# Substitutions in a minibinder against a ricin B lectin domain protein

The target is a ricin B lectin domain-containing protein from a jawed vertebrate, and the sequence used here may represent a single domain. The site is a mixed surface of loops, strands and helical segments, and the binder is a 65-residue miniprotein.

Target sequence: MIPSFGAFYQAVTMHRQKPDNRVPDHQDIAFGALQQGSNCLDTLGHFADGVVGVYECHNAGGNQEWALTKGKSVKHMDLCLTVVDRVAGSLIKLQGCRDNDSRQKWEQIENNAKLRHVGSNLCLDSRNTRSGGLTVEICNPSLSQQWKFTLNLQQ

Starting binder: QKIEKMKMVYFVPEEKAKSKELLLLYLSRILVPPEEAKEVAKELRKEGYKAYYSKSIYYYPLKNR

Predicted complex (target, then binder):
Amino acid sequence: MIPSFGAFYQAVTMHRQKPDNRVPDHQDIAFGALQQGSNCLDTLGHFADGVVGVYECHNAGGNQEWALTKGKSVKHMDLCLTVVDRVAGSLIKLQGCRDNDSRQKWEQIENNAKLRHVGSNLCLDSRNTRSGGLTVEICNPSLSQQWKFTLNLQQ
Amino acid sequence: QKIEKMKMVYFVPEEKAKSKELLLLYLSRILVPPEEAKEVAKELRKEGYKAYYSKSIYYYPLKNR
């Protein structure tokens, strides 16, 4: 009985990632768009070492698709949100994901409504996206620090 | 270094799609050639999955090291 043509065949033959979904991957704590009002976290089409921003939510995946992994990374494809410096005002950049990089560790706080960098206790903040990109800032109630994962797999 | 255009195919066992909590725990994602995404999702549905594919194109890989 060799009924492995479905998901196994796709995983092995059709793309270049680790080709195995034999076991459900429970690495994601949250998944979807990171929404702040009508805007979503967006890679802006950038690659490694690029800044991130916000853009109107489009619900089509792509540059607005993020996961919070069990390893505490906030991940888009093979890139992770990375704190450049552990001081308020410091930029966030996309960097290759590294399992043991403390600059890439995040946690949800305040009923999963904010993202805080583990270690520095600074929060992801959109206040400077028009002048430079997303930053980490002292955690506060500002709308610029409100981030909720939303999942829309249809339409 | 070669960057490829891909689409994401999402799938979860049909019985696990009944709640958001179960969906998140069991949701799988794979990148496929864009022209194959619809058929891959169709084949997954025959295997007992709820399956979807992205409208947006993914460029992979994004890191340059």

All structures and binding effects described here are predicted by computation, and none has been measured. Each step makes its substitutions in the current lead, the best design so far, and is judged against it. Substitutions always refer to the binder.

## Step 1: Y10→F/R29→E

This pair is predicted to weaken binding greatly, and no reliable complex emerges. In the starting design, Y10 on the first strand rests against target F31, E65 and L153 and hydrogen-bonds to E65. R29, on the second strand, forms a salt bridge with target D28 and lies against F31. Phenylalanine removes a hydroxyl, while glutamate puts a negative charge where an acid is waiting, plausibly the harsher change. The starting design remains the current lead.

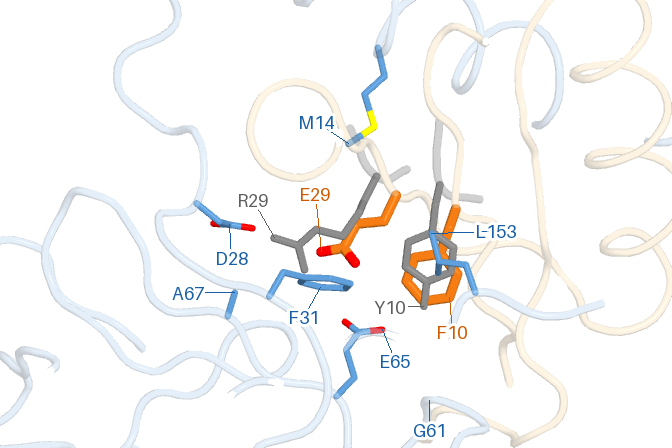
Y10→F/R29→E near target D28, F31, E65 and L153, with old side chains gray, new ones orange and target residues blue. These views use one predicted model apiece and draw its polar contacts as dashes; a bond that most other predictions lack is treated as absent in the text.

## Step 2: Y10→I/F11→L

Predicted binding is sharply reduced, with no dependable pose, and the pair is dropped. Isoleucine lacks the flat ring that Y10 lays against target F31 and L153, and cannot hydrogen-bond to E65. Binder F11 has no consistent target contact at this stage, though shrinking it could disturb the strand.

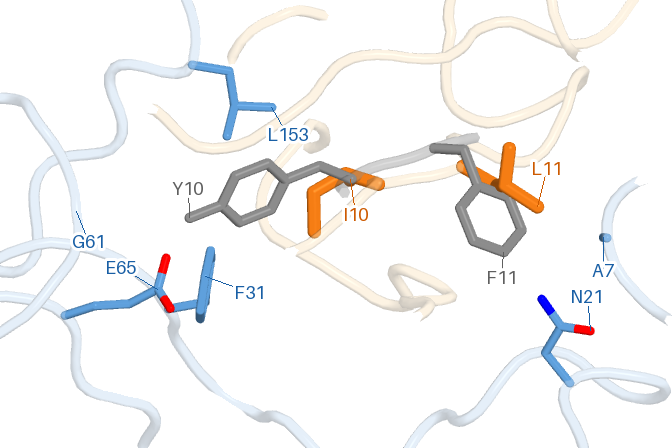
Y10→I/F11→L near target F31, E65 and L153.

## Step 3: K42→E/I57→Y

These substitutions are predicted to improve binding, and the variant becomes the current lead. Direct contacts explain little. Position 42, in the second helix, makes no lasting contact with either side chain. In a loop, I57 grazes target G62, and Y57 only grazes G62 and N63.

The binder does shift, however. Its Y58 gains contact with target G61 and H76, and its P61 with target F47. Binder L62 leaves target F47 and M77, and binder S56 loses a hydrogen bond to the backbone of target A60. The benefit may come from this reseating, and cannot be assigned to either substitution alone.

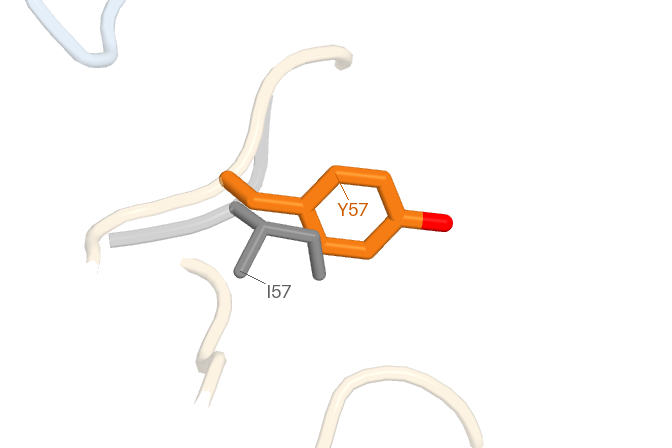
I57→Y, with no target residue near enough to be drawn.

## Step 4: Y10→F/L24→I

The combination is predicted to strengthen binding and is carried forward as the current lead. F10 keeps the contacts with target F31, E65 and L153 while giving up the hydrogen bond. In the first helix, L24 touched only target F31, whereas I24 spans D28, I29, A30 and F31, suggesting that its branched shape fits this stretch well.

As the pose adjusts, binder K20 reaches target L151. Binder L31 and Y58 lose contact with target M77 and G61 respectively, and binder Y53 loses a backbone hydrogen bond to target Q155. Since F10 is accommodated here, R29→E looks the likelier cause of the loss in step 1.

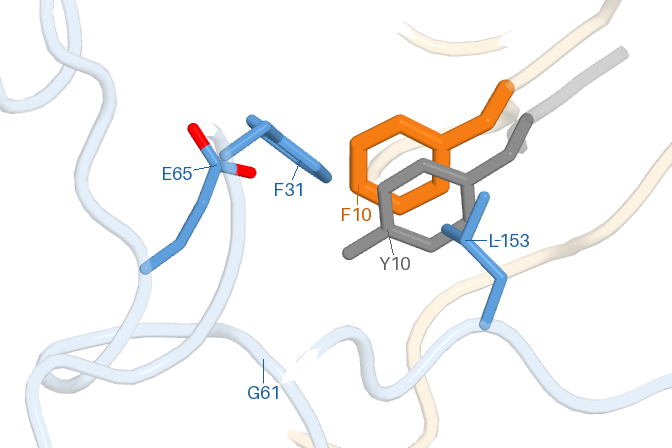
Y10→F near target F31, G61, E65 and L153.

## Step 5: Y58→H/P61→W

This change is predicted to be strongly deleterious. It yields no credible pose and is not kept. Y58, on the fourth strand, lies against target G62, E65, H76 and M77, hydrogen-bonding to E65 and the G62 backbone. The shorter histidine probably cannot reproduce that arrangement. Tryptophan, meanwhile, replaces a compact, rigid proline beside target F47 with a much larger group.

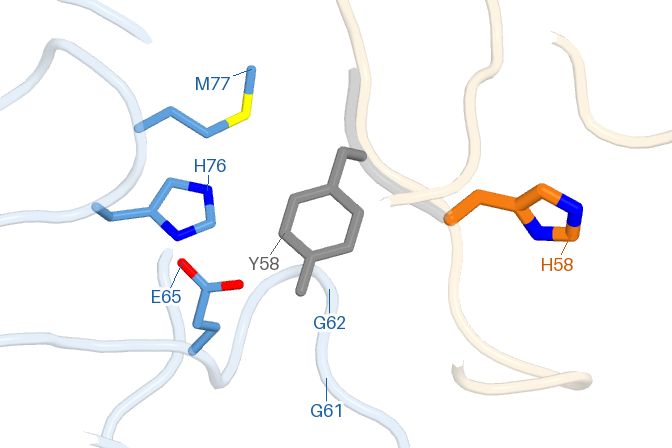
Y58→H near target G62, E65, H76 and M77.

## Step 6: F10→W/S54→H

Together these are predicted to impair binding severely, so the current lead stands. With no trustworthy pose, the cause is uncertain. Tryptophan's double ring may be too large for the space F10 occupies among target F31, E65 and L153. Histidine also adds bulk at S54, a loop residue that only brushes target A60.

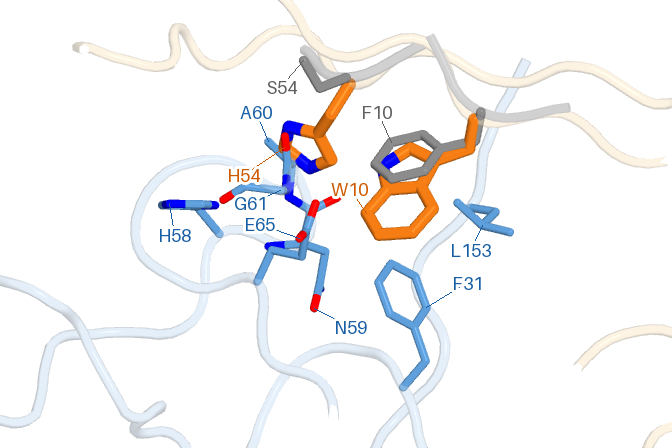
F10→W/S54→H near target F31, A60, E65 and L153.

## Step 7: R29→W/E35→D

A large drop in predicted binding rules this variant out, and its placement is unresolved. In the current lead, R29 forms salt bridges with both target D28 and E65. Tryptophan might still lie against F31, but offers no charge to those acids. E35, in the second helix, only skims target M1, so the arginine seems the more significant loss.

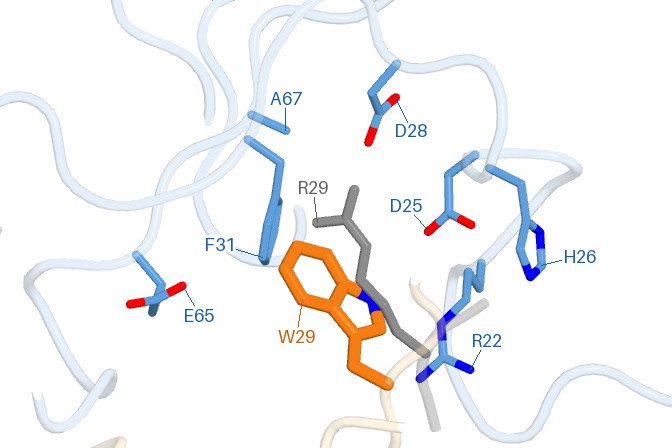
R29→W near target D28, F31 and E65.

## Step 8: R29→H/E36→L

The pair is predicted to diminish binding greatly and is set aside without a convincing pose. Histidine is shorter than arginine and mostly uncharged at neutral pH, making it a poor partner for target D28 and E65. In the second helix, leucine also removes the carboxylate with which E36 hydrogen-bonds to the backbone of target S4. Either loss could matter.

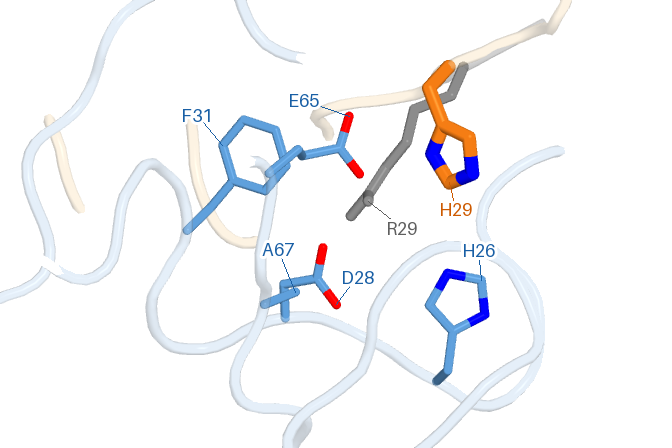
R29→H near target D28, F31 and E65.

## Step 9: F11→K/E47→Y

Predicted binding is much reduced, the complex is no longer well defined, and neither substitution is retained. In the current lead, F11 rests against target H15, and binder E47 in the second helix forms a salt bridge with target R16. Lysine trades a ring for a flexible positive side chain, and tyrosine removes the acid. Both changes probably loosen the hold on this target helix.

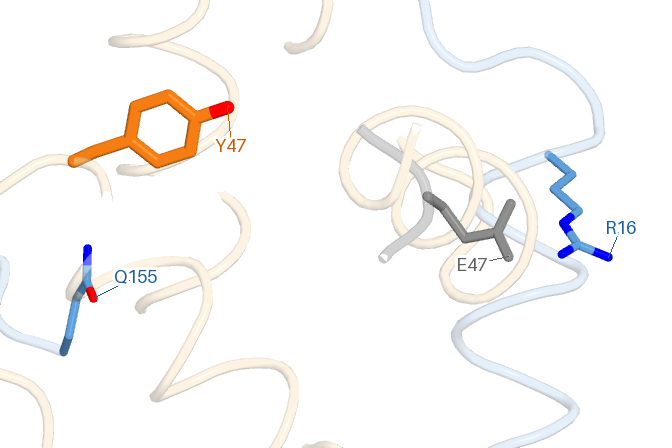
E47→Y near target R16 and Q155.

## Step 10: R29→E/Y58→E

These two glutamates are predicted to weaken binding drastically, leaving no reliable pose, and are discarded. Both original residues interact with target E65, R29 through a salt bridge and Y58 through a hydrogen bond. Replacing them with acids likely turns attraction into repulsion, compounded by target D28. It also removes the ring that lies against target H76 and M77.

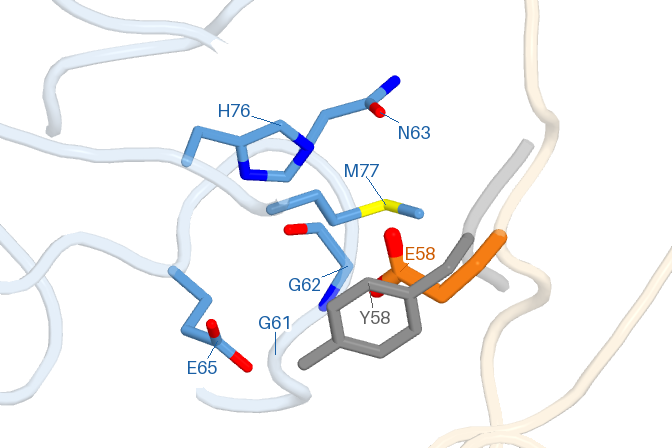
Y58→E near target G62, E65, H76 and M77.

## Step 11: Y26→L/Y57→H

The variant is predicted to impair binding heavily and is rejected, with no clear binding mode. The contacts do not explain this: Y26 in the first helix has no persistent target partner, and Y57 only grazes target G62 and N63. One or both tyrosines may support the binder's own shape.

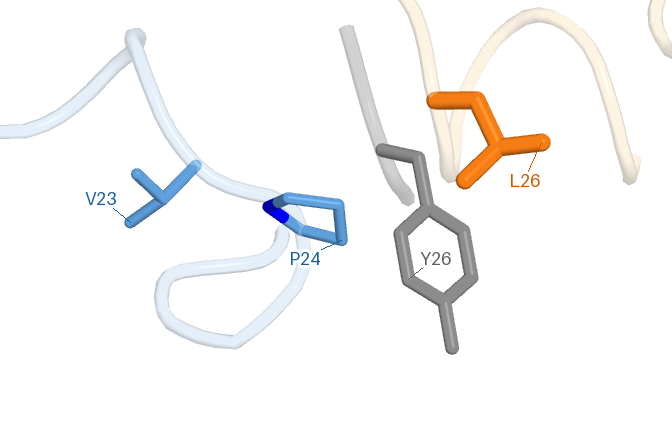
Y26→L near target V23 and P24.

## Step 12: F11→R/K55→R

Here the substitutions are predicted to be highly deleterious, and the current lead is kept. No dependable complex forms in the model. Loop residue K55 touches target A60 and hydrogen-bonds to it backbone to backbone, which arginine could in principle preserve. F11→R is the more radical change, removing the ring beside target H15. It echoes step 9, although neither step tests position 11 alone.

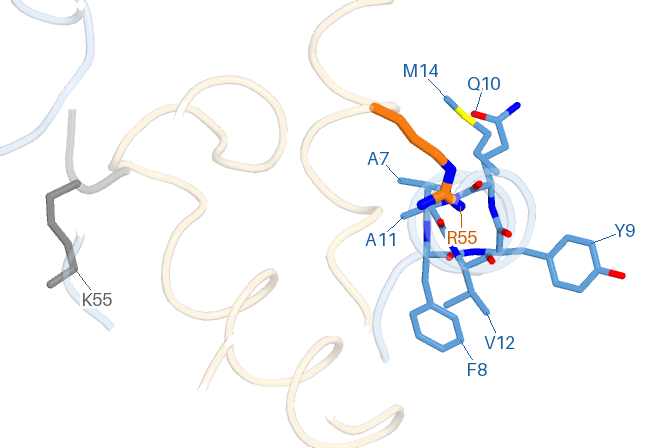
K55→R with target A7, F8, Q10, A11 and M14.

## Step 13: F10→R/S56→G

Predicted binding falls steeply, the pose becomes uncertain, and the pair is abandoned. Arginine might pair with target E65, but it places a charge against the nonpolar F31 and L153. S56 touches target A60 and shares a backbone hydrogen bond with it. Glycine keeps the necessary backbone atoms but may make the loop too flexible.

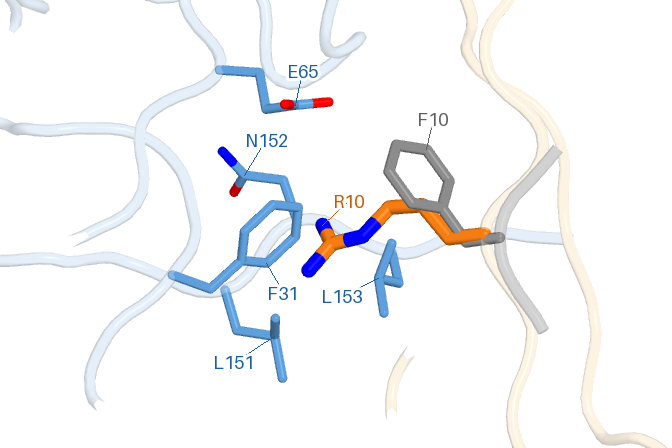
F10→R near target F31, E65 and L153.

## Step 14: I24→M/K63→R

This pair is predicted to diminish binding substantially and is not adopted, though the complex is still defined. M24 keeps target A30 and F31 but loses D28 and I29, while position 63 makes no consistent contact either way. Binder K20 leaves target L151. Binder Y53 regains its backbone hydrogen bond to target Q155 and binder Y58 its contact with target G61, evidently without compensating. As with leucine, coverage at position 24 is narrower, which suggests isoleucine's shape matters.

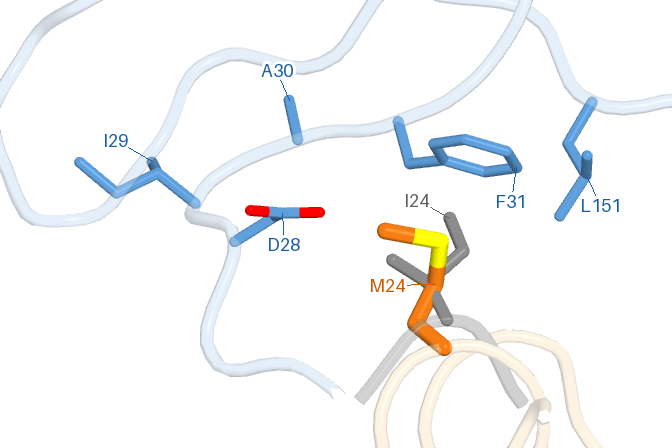
I24→M near target D28, I29, A30 and F31.

## Step 15: F10→Y/V40→I

Predicted binding is reduced, so the current lead is retained. Y10 restores the hydrogen bond to target E65 and keeps the same neighbors, while position 40 in the second helix only brushes target F8 before and after. The pose shifts: binder K20 loses target L151, and binder Y52 loses target Q155, although binder Y53 regains its backbone bond there. An added hydrogen bond does not guarantee a better overall fit, but V40→I may share responsibility.

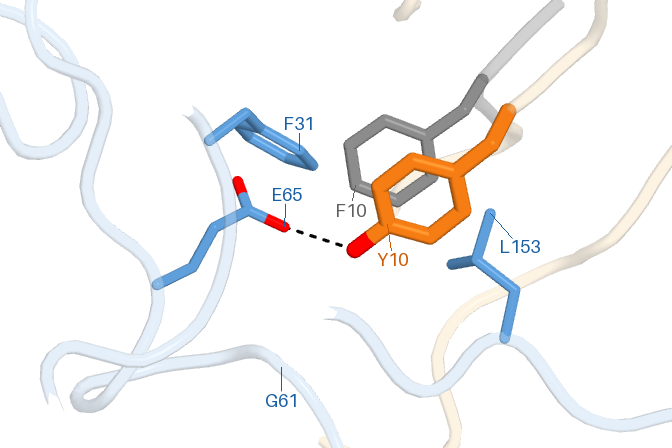
F10→Y near target F31, G61, E65 and L153.

## Step 16: L25→F/P61→V

These substitutions are predicted to weaken binding greatly, give no credible pose, and are left behind. L25 in the first helix rests against target Q27, where phenylalanine may be too bulky. Valine could still offer target F47 a nonpolar surface, but lacks proline's backbone constraint. With step 5, this hints that P61 has a structural role.

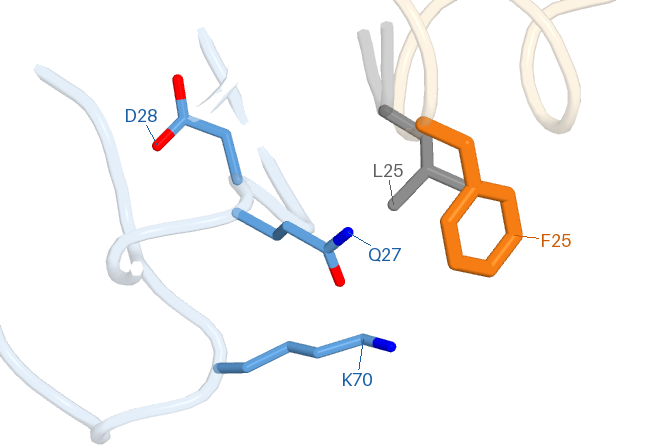
L25→F near target Q27, D28 and K70.

## Step 17: I30→V/Y52→F

The two changes are predicted to be deleterious and are not kept. On the third strand, F52 preserves the contacts of Y52 with target L153, Q154 and Q155. On the second, V30 touches target H15 where I30 touched A11. In the shifted pose, binder Y60 leaves target M77 and binder R29 approaches the like-charged target K75. These costs may outweigh the recovered contacts of binder Y53 with target Q155 and binder Y58 with target G61.

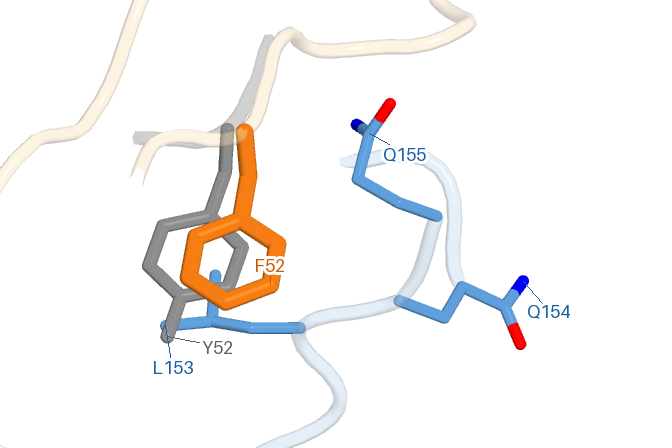
Y52→F near target L153, Q154 and Q155.

## What the target wants from a binder

The best design is the lead from step 4, carrying Y10→F/L24→I/K42→E/I57→Y. Its predicted binding is greatly improved over the start, and its interface is modelled with confidence.

Final binder: QKIEKMKMVFFVPEEKAKSKELLILYLSRILVPPEEAKEVAEELRKEGYKAYYSKSYYYYPLKNR

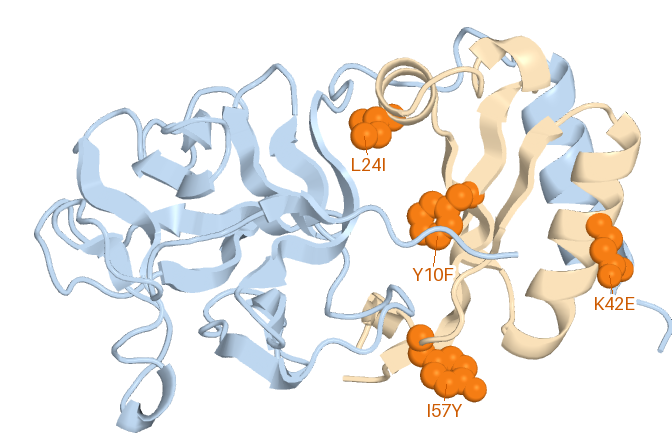
The final complex, with the target pale blue, the binder pale orange and side chains that differ from the start as orange spheres.

Because every step paired two substitutions, individual preferences remain inferences. The predictions favor a nonpolar cluster around target F31: a single aromatic ring at binder position 10, preferably phenylalanine, isoleucine at 24, and the unchanged L27. Beside it, they favor arginine at 29 to bridge target D28 and E65, and tyrosine at 58 to hydrogen-bond to target E65 and G62 while resting against H76 and M77.

Around this center, the favored design keeps binder F11 against target H15, E47 paired with target R16, and E36 bonded to target S4. Binder K55 and S56 hold the backbone of target A60, Y52 covers the target's C-terminal end, and P61 meets target F47. E42 and Y57 belong to the favored combination despite little direct contact.

The predictions argue against acids facing target D28 and E65, against aliphatic, oversized or charged side chains at binder position 10, and against positive charge at 11. They also discourage giving up I24's broad contact, or restoring a hydrogen bond at the expense of the surrounding fit.